Researcher: The target is Squamosa promoter-binding protein 15 from Streptomyces adustus: MSWVANVMISVDMADNASVKTLSEWLRTEAPRRTQPEARGVGFLNLLTSTETNQWGGWKNPECAVWAGVLNHADLDALKQRVFETPWREPNMVQLLVMDQEESFFRIWMIRGNELRQFAPLQPNEEDEGFFEDAGFYLNG

The starting design is a 64-residue minibinder: SEGPLIKFSELTEEEQERVIRNFLIFMAAPHAYYIETGEMTEEEADVFFAEQYRRFRRYIRENR

Predicted starting complex, target first:
């Protein structure tokens, strides 16, 4: 069985090189969730290039958006790697993850020396029926 | 280390706009995935995505 995580990271345009480094780490070094000796879980592609941009909205982006579907990713290792990355603009970093096991998404942001979770869509504890009514996460 | 949860109202106006924008972009990946795997038709995925957006906007409005 695959453990799939949809991952996106939004960063300042000046941090594209850091995301390329993060993507290569995901491809070659990142630990697998239940097999820590195995390496590599996927990679990220830039979505906000002018030729492949699927950006919505009315304004030009002030940030670059990268995304990928990762397999067997150790999400704590991913979060730690993002936190440890020397971003030029850490206040612009937003990491979005939808973990197949949780059937919802979470957002993390950097605040000083902390990685803080933003939880804009609480699972059913505060918005009863949200996932059931919408069918988004296919209550697995 | 992880800190406490961030509430939407703690964000600056610019940060709030980016969160909404990034949510919209991020929903595109599950939309494409479900269509590619055959779990949904494109029409079904469009309806599902539109509902996720409406619920997200309601949540933000109610938790300002």
């Amino acid at each position: 069985m695959s453990w799939v995580a949809n991952v996106m990271i939004s960063v300042d345009m000046a941090d594209n090189a850091s995301v390329k480094t993060l993507s290569e780490w995901l491809r070659t070094e990142a630990p697998r969730r239940t097999q820590p000796e195995a390496r590599g879980v996927g990679f990220l592609n830039l979505l906000t290039s002018t030729e492949t941009n699927q950006w919505g909205g009315w304004k030009n982006p002030e940030c670059a958006v990268w995304a990928g579907v990762l397999n067997h990713a150790d999400l704590d290792a991913l979060k730690q790697r993002v936190f440890e990355t020397p971003w030029r603009e850490p206040n612009m970093v937003q990491l979005l993850v939808m973990d197949q096991e949780e059937s919802f998404f979470r957002i993390w942001m950097i605040r000083g020396n902390e990685l803080r979770q933003f939880a804009p869509l609480q699972p059913n504890e505060e918005d009863e029926g949200f996932f059931e009514d919408a069918g988004f996460y296919l209550n697995g | 280390s992880e800190g406490p949860l961030i509430k939407f109202s703690e964000l600056t106006e610019e940060e709030q706009e980016r969160v909404i924008r990034n949510f919209l972009i991020f929903m595109a990946a599950p939309h494409a995935y479900y269509i590619e795997t055959g779990e949904m038709t494109e029409e079904e995925a469009d309806v599902f995505f539109a509902e996720q957006y409406r619920r997200f906007r309601r949540y933000i409005r109610e938790n300002r």

Where does it sit?

Modeller: Its opening loop runs along target strand residues L115 to Q117, its first helix lies across the sheet around target M8, L96 and M98, and its second helix reaches target P120 and F130. All structures and binding effects here are computed predictions, not measurements.

Researcher: I'll compare each step's binder mutations with the parent sequence, the best design so far. Take L11Y+Y34H+E51D. Binder loop residue L11 rests against target M109 and F118; in the helices, Y34 grazes target F136 and E51 has no steady partner. Does this variant improve binding?

Modeller: No, a regression is predicted, with no reliable placement. Tyrosine may be too bulky for the leucine's niche, but the mutations can't be separated.

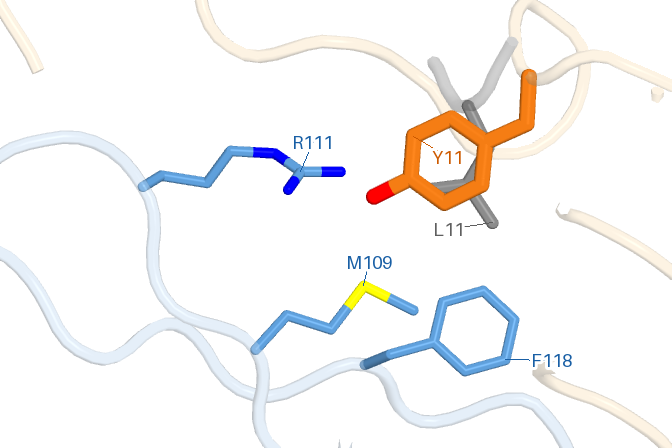
L11Y is overlaid on the parent pose beside target M109, R111 and F118, with the old side chain gray, the new one orange and the target blue. Throughout, dashed lines are the polar contacts of just the one model drawn; some don't hold up in repeat predictions, and the text doesn't count them.

Researcher: In S1G+G3D+Y34F, binder S1 brushes target L115, G3 shares a backbone hydrogen bond with it, and Y34 grazes target F136. Might this bind more poorly?

Modeller: Yes, poorer binding is expected. The pose is uncertain, so the contacts don't reveal which mutation is responsible.

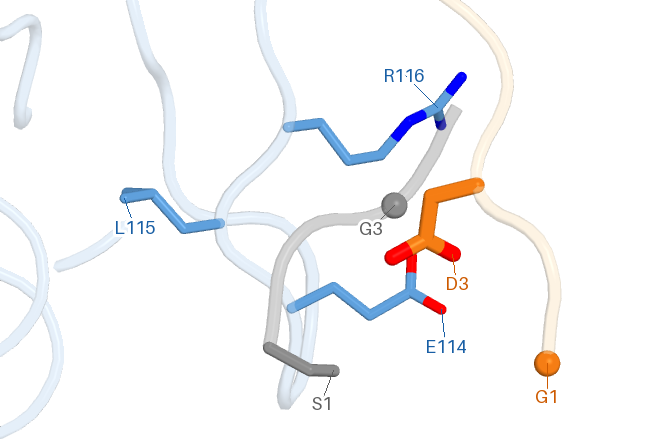
G3D and S1G are overlaid on the parent pose near target E114, L115 and R116.

Researcher: Binder F26, in the first helix, lies against target N6 to M8, L96 to M98, and F105. How does F26Y alter the interaction?

Modeller: The predicted interaction is diminished, and no dependable pose emerges. Tyrosine adds only a hydroxyl, which is probably costly to bury in this largely nonpolar pocket.

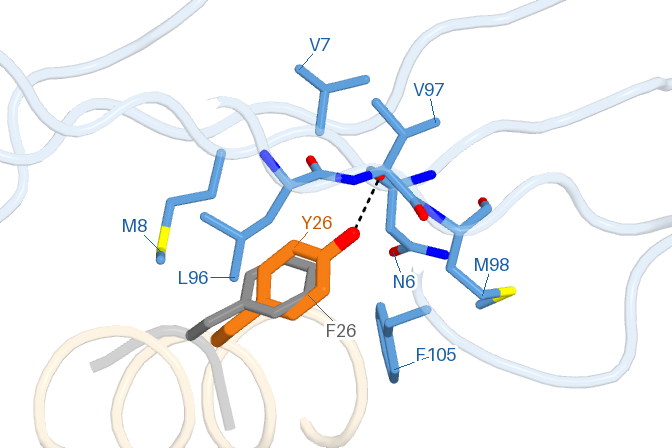
F26Y is shown among target M8, L96, M98 and F105.

Researcher: One turn away, binder N22 touches target M8 and L96 and hydrogen-bonds to target S10 and Q94. Your verdict on N22L: tighter, looser or the same?

Modeller: Looser, by prediction, with the placement unresolved. Leucine is similar in size, but its side chain cannot hydrogen-bond, suggesting that those polar partners matter.

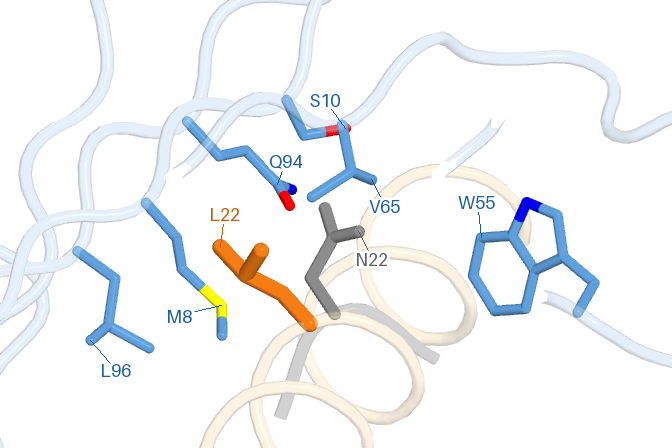
N22L is shown with target M8, S10, Q94 and L96.

Researcher: Binder I25, on the same helix, contacts target M8, W55 and V65. Does I25Q bind more tightly than the parent sequence?

Modeller: No, predicted binding is essentially unchanged, and the mutation isn't kept. Glutamine retains only target W55, while binder L5 loses target A119 and binder F56 loses target L121. These contacts appear to be less critical.

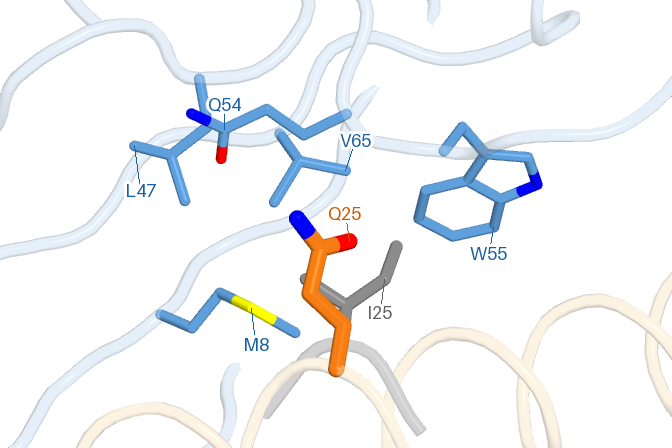
I25Q is shown near target M8, W55 and V65.

Researcher: Binder loop residue F8 leans on target F118. F8I would impair recognition. True?

Modeller: True, according to the prediction, which yields no trustworthy pose. Isoleucine may be unable to replace the broad contact between aromatic rings.

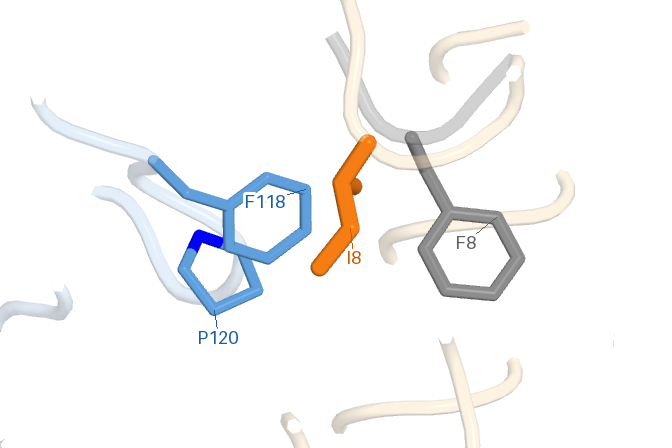
F8I is overlaid on the parent pose beside target F118 and P120.

Researcher: Binder I6 nestles against target M109 and R116 to F118, pairing its backbone with Q117. Is I6V an improvement?

Modeller: No, it is a predicted regression, without a clear placement. Valine could make the same backbone bond, so the missing methyl group probably provides useful packing.

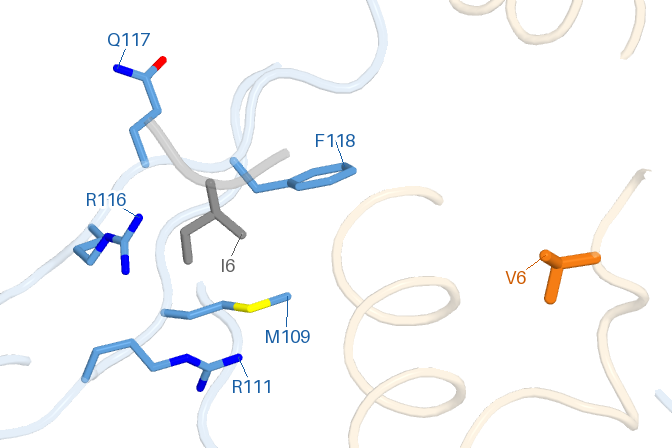
I6V is overlaid on the parent pose near target M109, Q117 and F118.

Researcher: Consider P4Q+R18I+I25S. Binder P4's backbone bonds to target R116, binder R18 bonds to the backbone of target N91 and M92, and binder I25 touches target M8, W55 and V65. Might binding suffer?

Modeller: Yes, poorer binding is expected, and the pose is unsettled. Isoleucine cannot supply arginine's hydrogen bonds, a plausible cause, although any of these mutations could contribute.

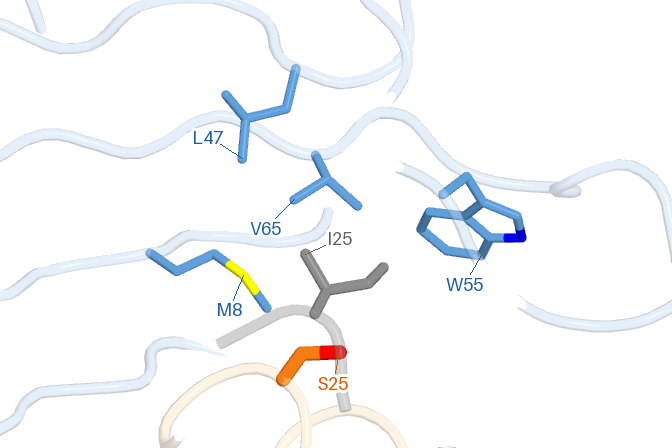
I25S is overlaid on the parent pose near target M8, W55 and V65.

Researcher: How does G3D+L5I+E15D alter the interaction? Binder G3 and L5 make backbone bonds to target L115 and R116 respectively, and L5 touches target Q117 and A119. Binder E15, in the first helix, forms a salt bridge with target R111.

Modeller: The modelled interaction is enhanced, making this the parent sequence. In a shifted pose, binder D3 forms a salt bridge with target K79 and hydrogen-bonds to target W108 and, through the backbone, Q117. Binder I5 keeps target R116 and Q117, D15 keeps the salt bridge, and binder P4 gains backbone pairing with target Q117. Aspartate plausibly anchors the loop, but G3D also appeared in a poorer combination and cannot take sole credit.

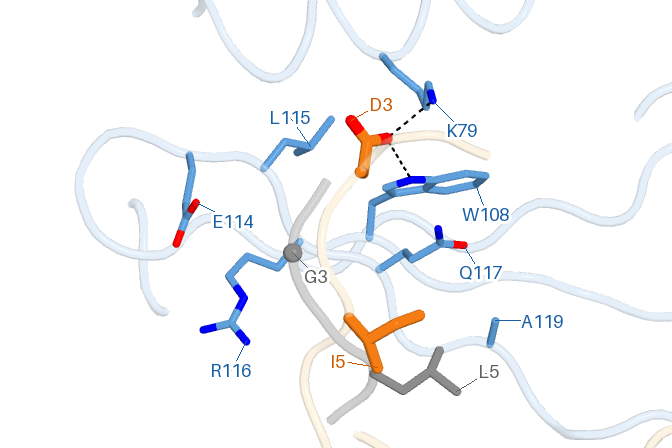
L5I and G3D are shown with target K79, W108, R116 and Q117.

Researcher: Binder P30, in the first helix, now touches target N6. Is P30H tighter, looser or the same?

Modeller: Tighter in the prediction, so it is carried forward. Histidine still touches target N6, but the pose shifts. Binder R18 trades target S10 and Q94 for a salt bridge with target E62, and binder E10 loses its bridge to target R116. Removing proline, which disrupts helical hydrogen bonding, may let the helix settle better.

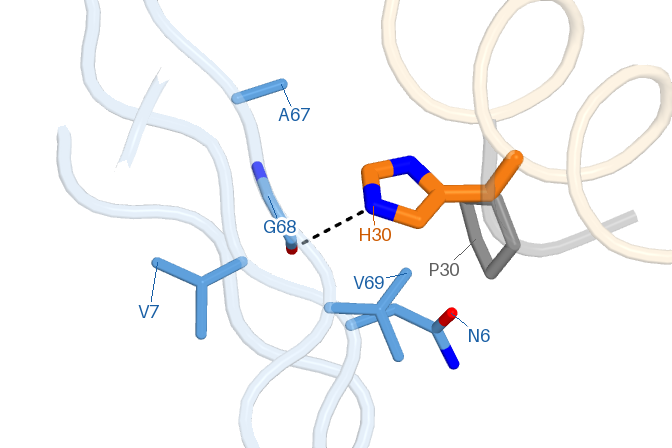
P30H is shown near target N6, V7 and V69.

Researcher: Binder D3 engages target K79, W108, L115 and Q117. Does D3E bind more tightly than the parent sequence?

Modeller: No, computed binding is weaker. Glutamate keeps the bridge to target K79 and bonds to target Q117, but loses W108 and L115. The pose moves, separating binder R18 from target E62. With charge unchanged, the extra length is the likely problem.

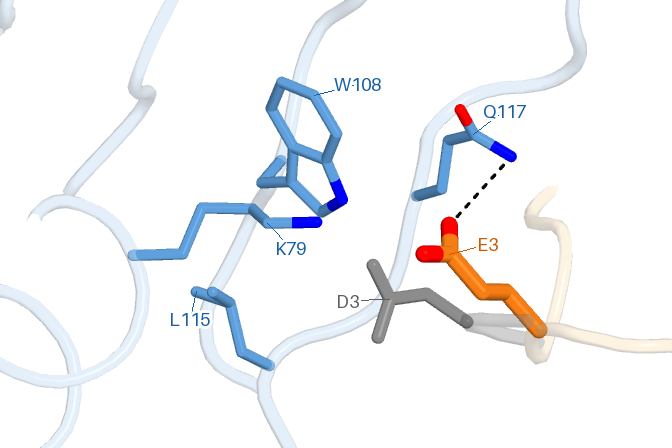
D3E is shown with target K79, W108, L115 and Q117.

Researcher: Take I6D+F49L+R55Y. Binder I6 lies along target R116 to F118. In the second helix, F49 has no stable contact and R55 bonds to the backbone of target S103. Is it true that recognition would be impaired?

Modeller: True, the predicted loss is large, with no credible pose. Placing a charge against target F118 is probably costly, consistent with the sensitivity to I6V, though the other mutations may contribute.

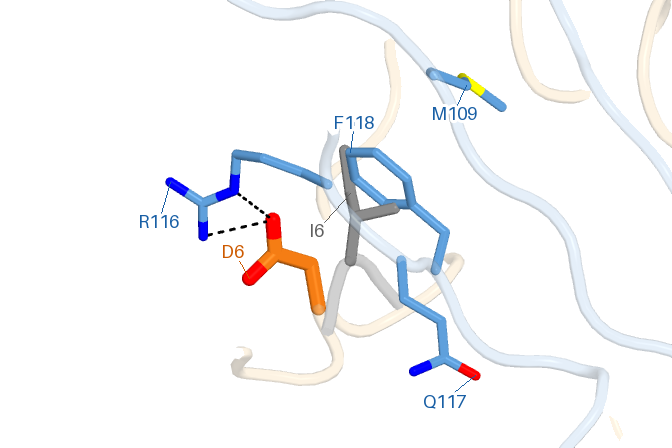
I6D is shown beside target M109, R116, Q117 and F118.

Researcher: Binder N22 still bonds to target S10 and Q94, beside M8 and L96. Does N22Y improve binding?

Modeller: No, a large regression is predicted, and its placement is uncertain. Together with N22L, this suggests that the site needs a compact polar group, where a ring may not fit.

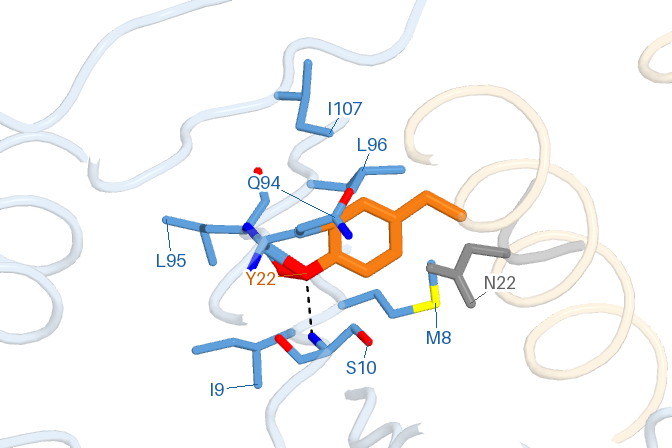
N22Y is shown among target M8, S10, Q94 and L96.

Researcher: In P4Y+F8W+Y34Q, binder P4 pairs with the backbone of target Q117, binder F8 touches target F118, and binder Y34 now hydrogen-bonds to target N6. Might this bind more poorly?

Modeller: Yes, that is expected. Binder Y4 keeps the pairing and adds target R116, and W8 retains target F118, but Q34 has no steady partner. As the pose shifts, binder D3 loses target K79 and W108. Those losses may outweigh the added packing.

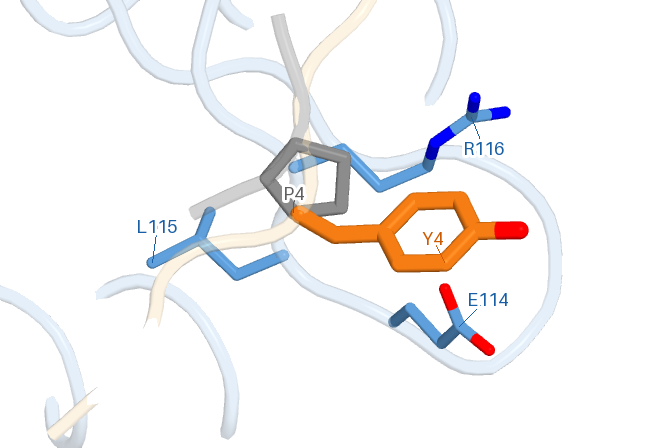
P4Y is shown beside target E114, L115 and R116.

Researcher: What does R18G+F26V+Y33L do to the interaction? Along the first helix, R18 contacts target E62 and M92, F26 fills the pocket around target M8 and L96, and Y33 touches target V69.

Modeller: The predicted interaction is greatly diminished, leaving no reliable pose. Every side chain shrinks, probably sacrificing packing and a salt bridge, and glycine may also destabilize the helix.

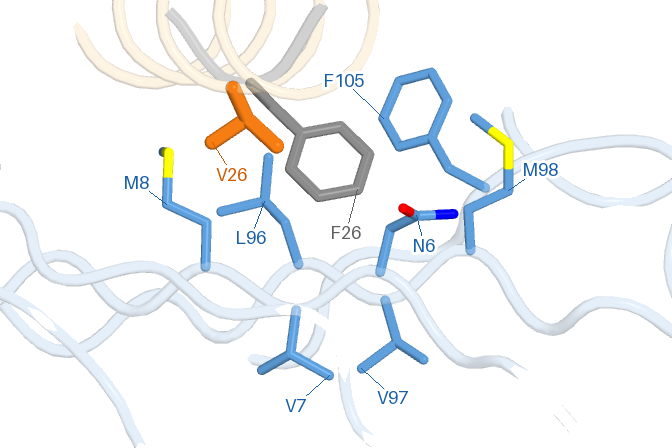
F26V is overlaid on the parent pose among target M8, L96, M98 and F105.

Researcher: Binder H30 rests against target N6. What is the verdict on H30T?

Modeller: Much tighter, by prediction, and it becomes the parent sequence. Threonine touches both target N6 and M98. Binder I6, R18 and V19 gain target R111, C63 and Q94 respectively, although binder I25 loses target V65 and binder Y34 loses its bond to target N6. Threonine may fit more snugly than histidine while avoiding proline's backbone constraint.

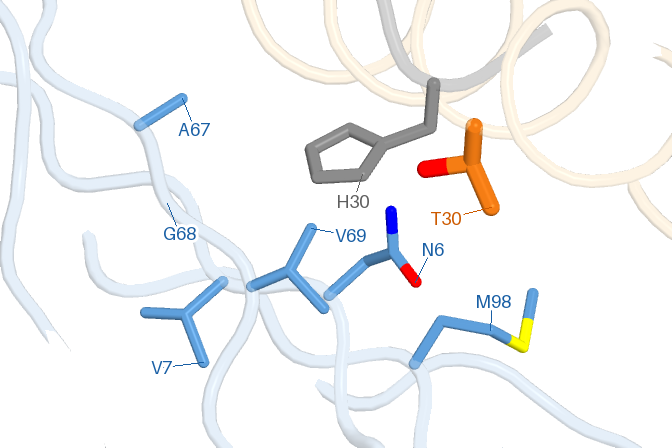
H30T is shown near target N6, V69 and M98.

Researcher: In L11R+E39L+Y59V, binder L11 contacts target M109 and F118, binder loop residue E39 meets target Q100, and Y59 on the second helix covers target A119 and P120. Does this bind more tightly than the parent sequence?

Modeller: No, predicted binding is far weaker, and the pose is unresolved. A charge in the leucine's nonpolar niche and the loss of the tyrosine ring are both plausible causes, but neither is isolated.

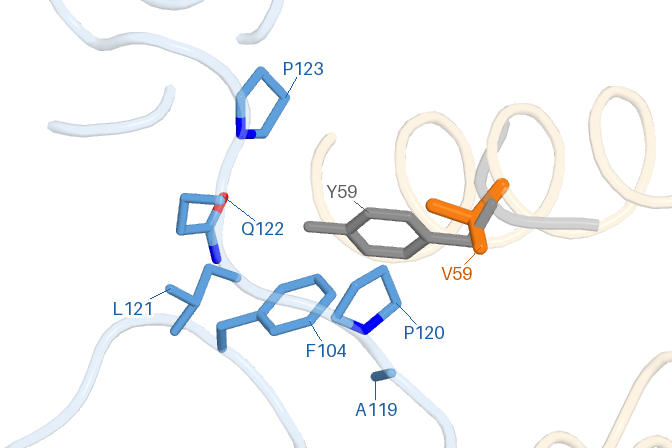
Y59V is overlaid on the parent pose near target A119, P120 and L121.

Researcher: Binder F26 contacts target N6 to M8 and L96 to M98. F26M would impair recognition. True?

Modeller: True, severe impairment is predicted. Methionine keeps most of those neighbours but loses target M98. Despite some new packing elsewhere, binder L11, R18 and V19 lose target F118, E62 and Q94 respectively. A flexible chain probably cannot brace the interface as the flat, nonpolar ring does.

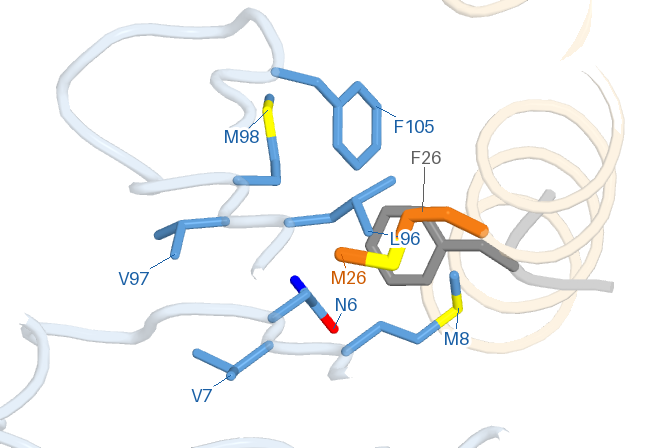
F26M is shown among target N6, M8, L96 and M98.

Researcher: Which design is best overall?

Modeller: The one carrying G3D+L5I+E15D+P30T, which has a confidently modelled interface and is predicted to bind far better than the start: SEDPIIKFSELTEEDQERVIRNFLIFMAATHAYYIETGEMTEEEADVFFAEQYRRFRRYIRENR

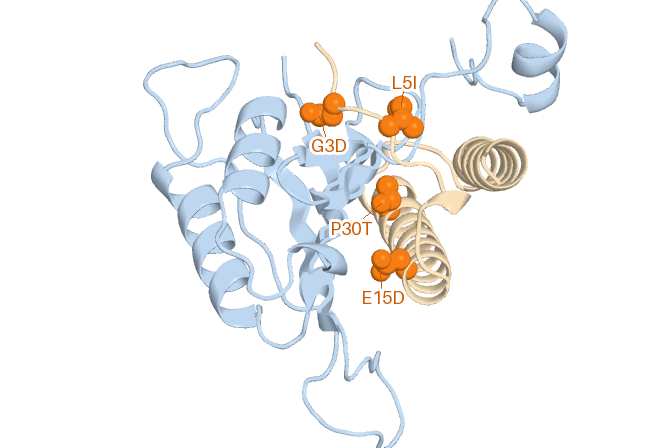
The final complex shows the target in pale blue and the binder in pale orange, with side chains that differ from the start as orange spheres.

Researcher: What does this target want from a binder?

Modeller: In the binder's first helix, the predictions favor phenylalanine at 26 for the nonpolar pocket, asparagine at 22 to bond with target S10 and Q94, and threonine at 30 against target N6 and M98. Binder D15 and R18 supply salt bridges, though their individual worth isn't isolated, and position 25 tolerates glutamine in the starting design.

In the opening loop, they favor backbone pairing with target Q117, aspartate at binder position 3 facing target K79 and W108, and binder I6, F8 and probably L11 clustered around target F118.

They argue against lengthening binder D3, trimming I6 or F8, replacing N22 with leucine or tyrosine, and adding a hydroxyl to F26 or removing its ring. Charges at binder positions 6 and 11 also look unfavorable, though that evidence comes only from combined mutations.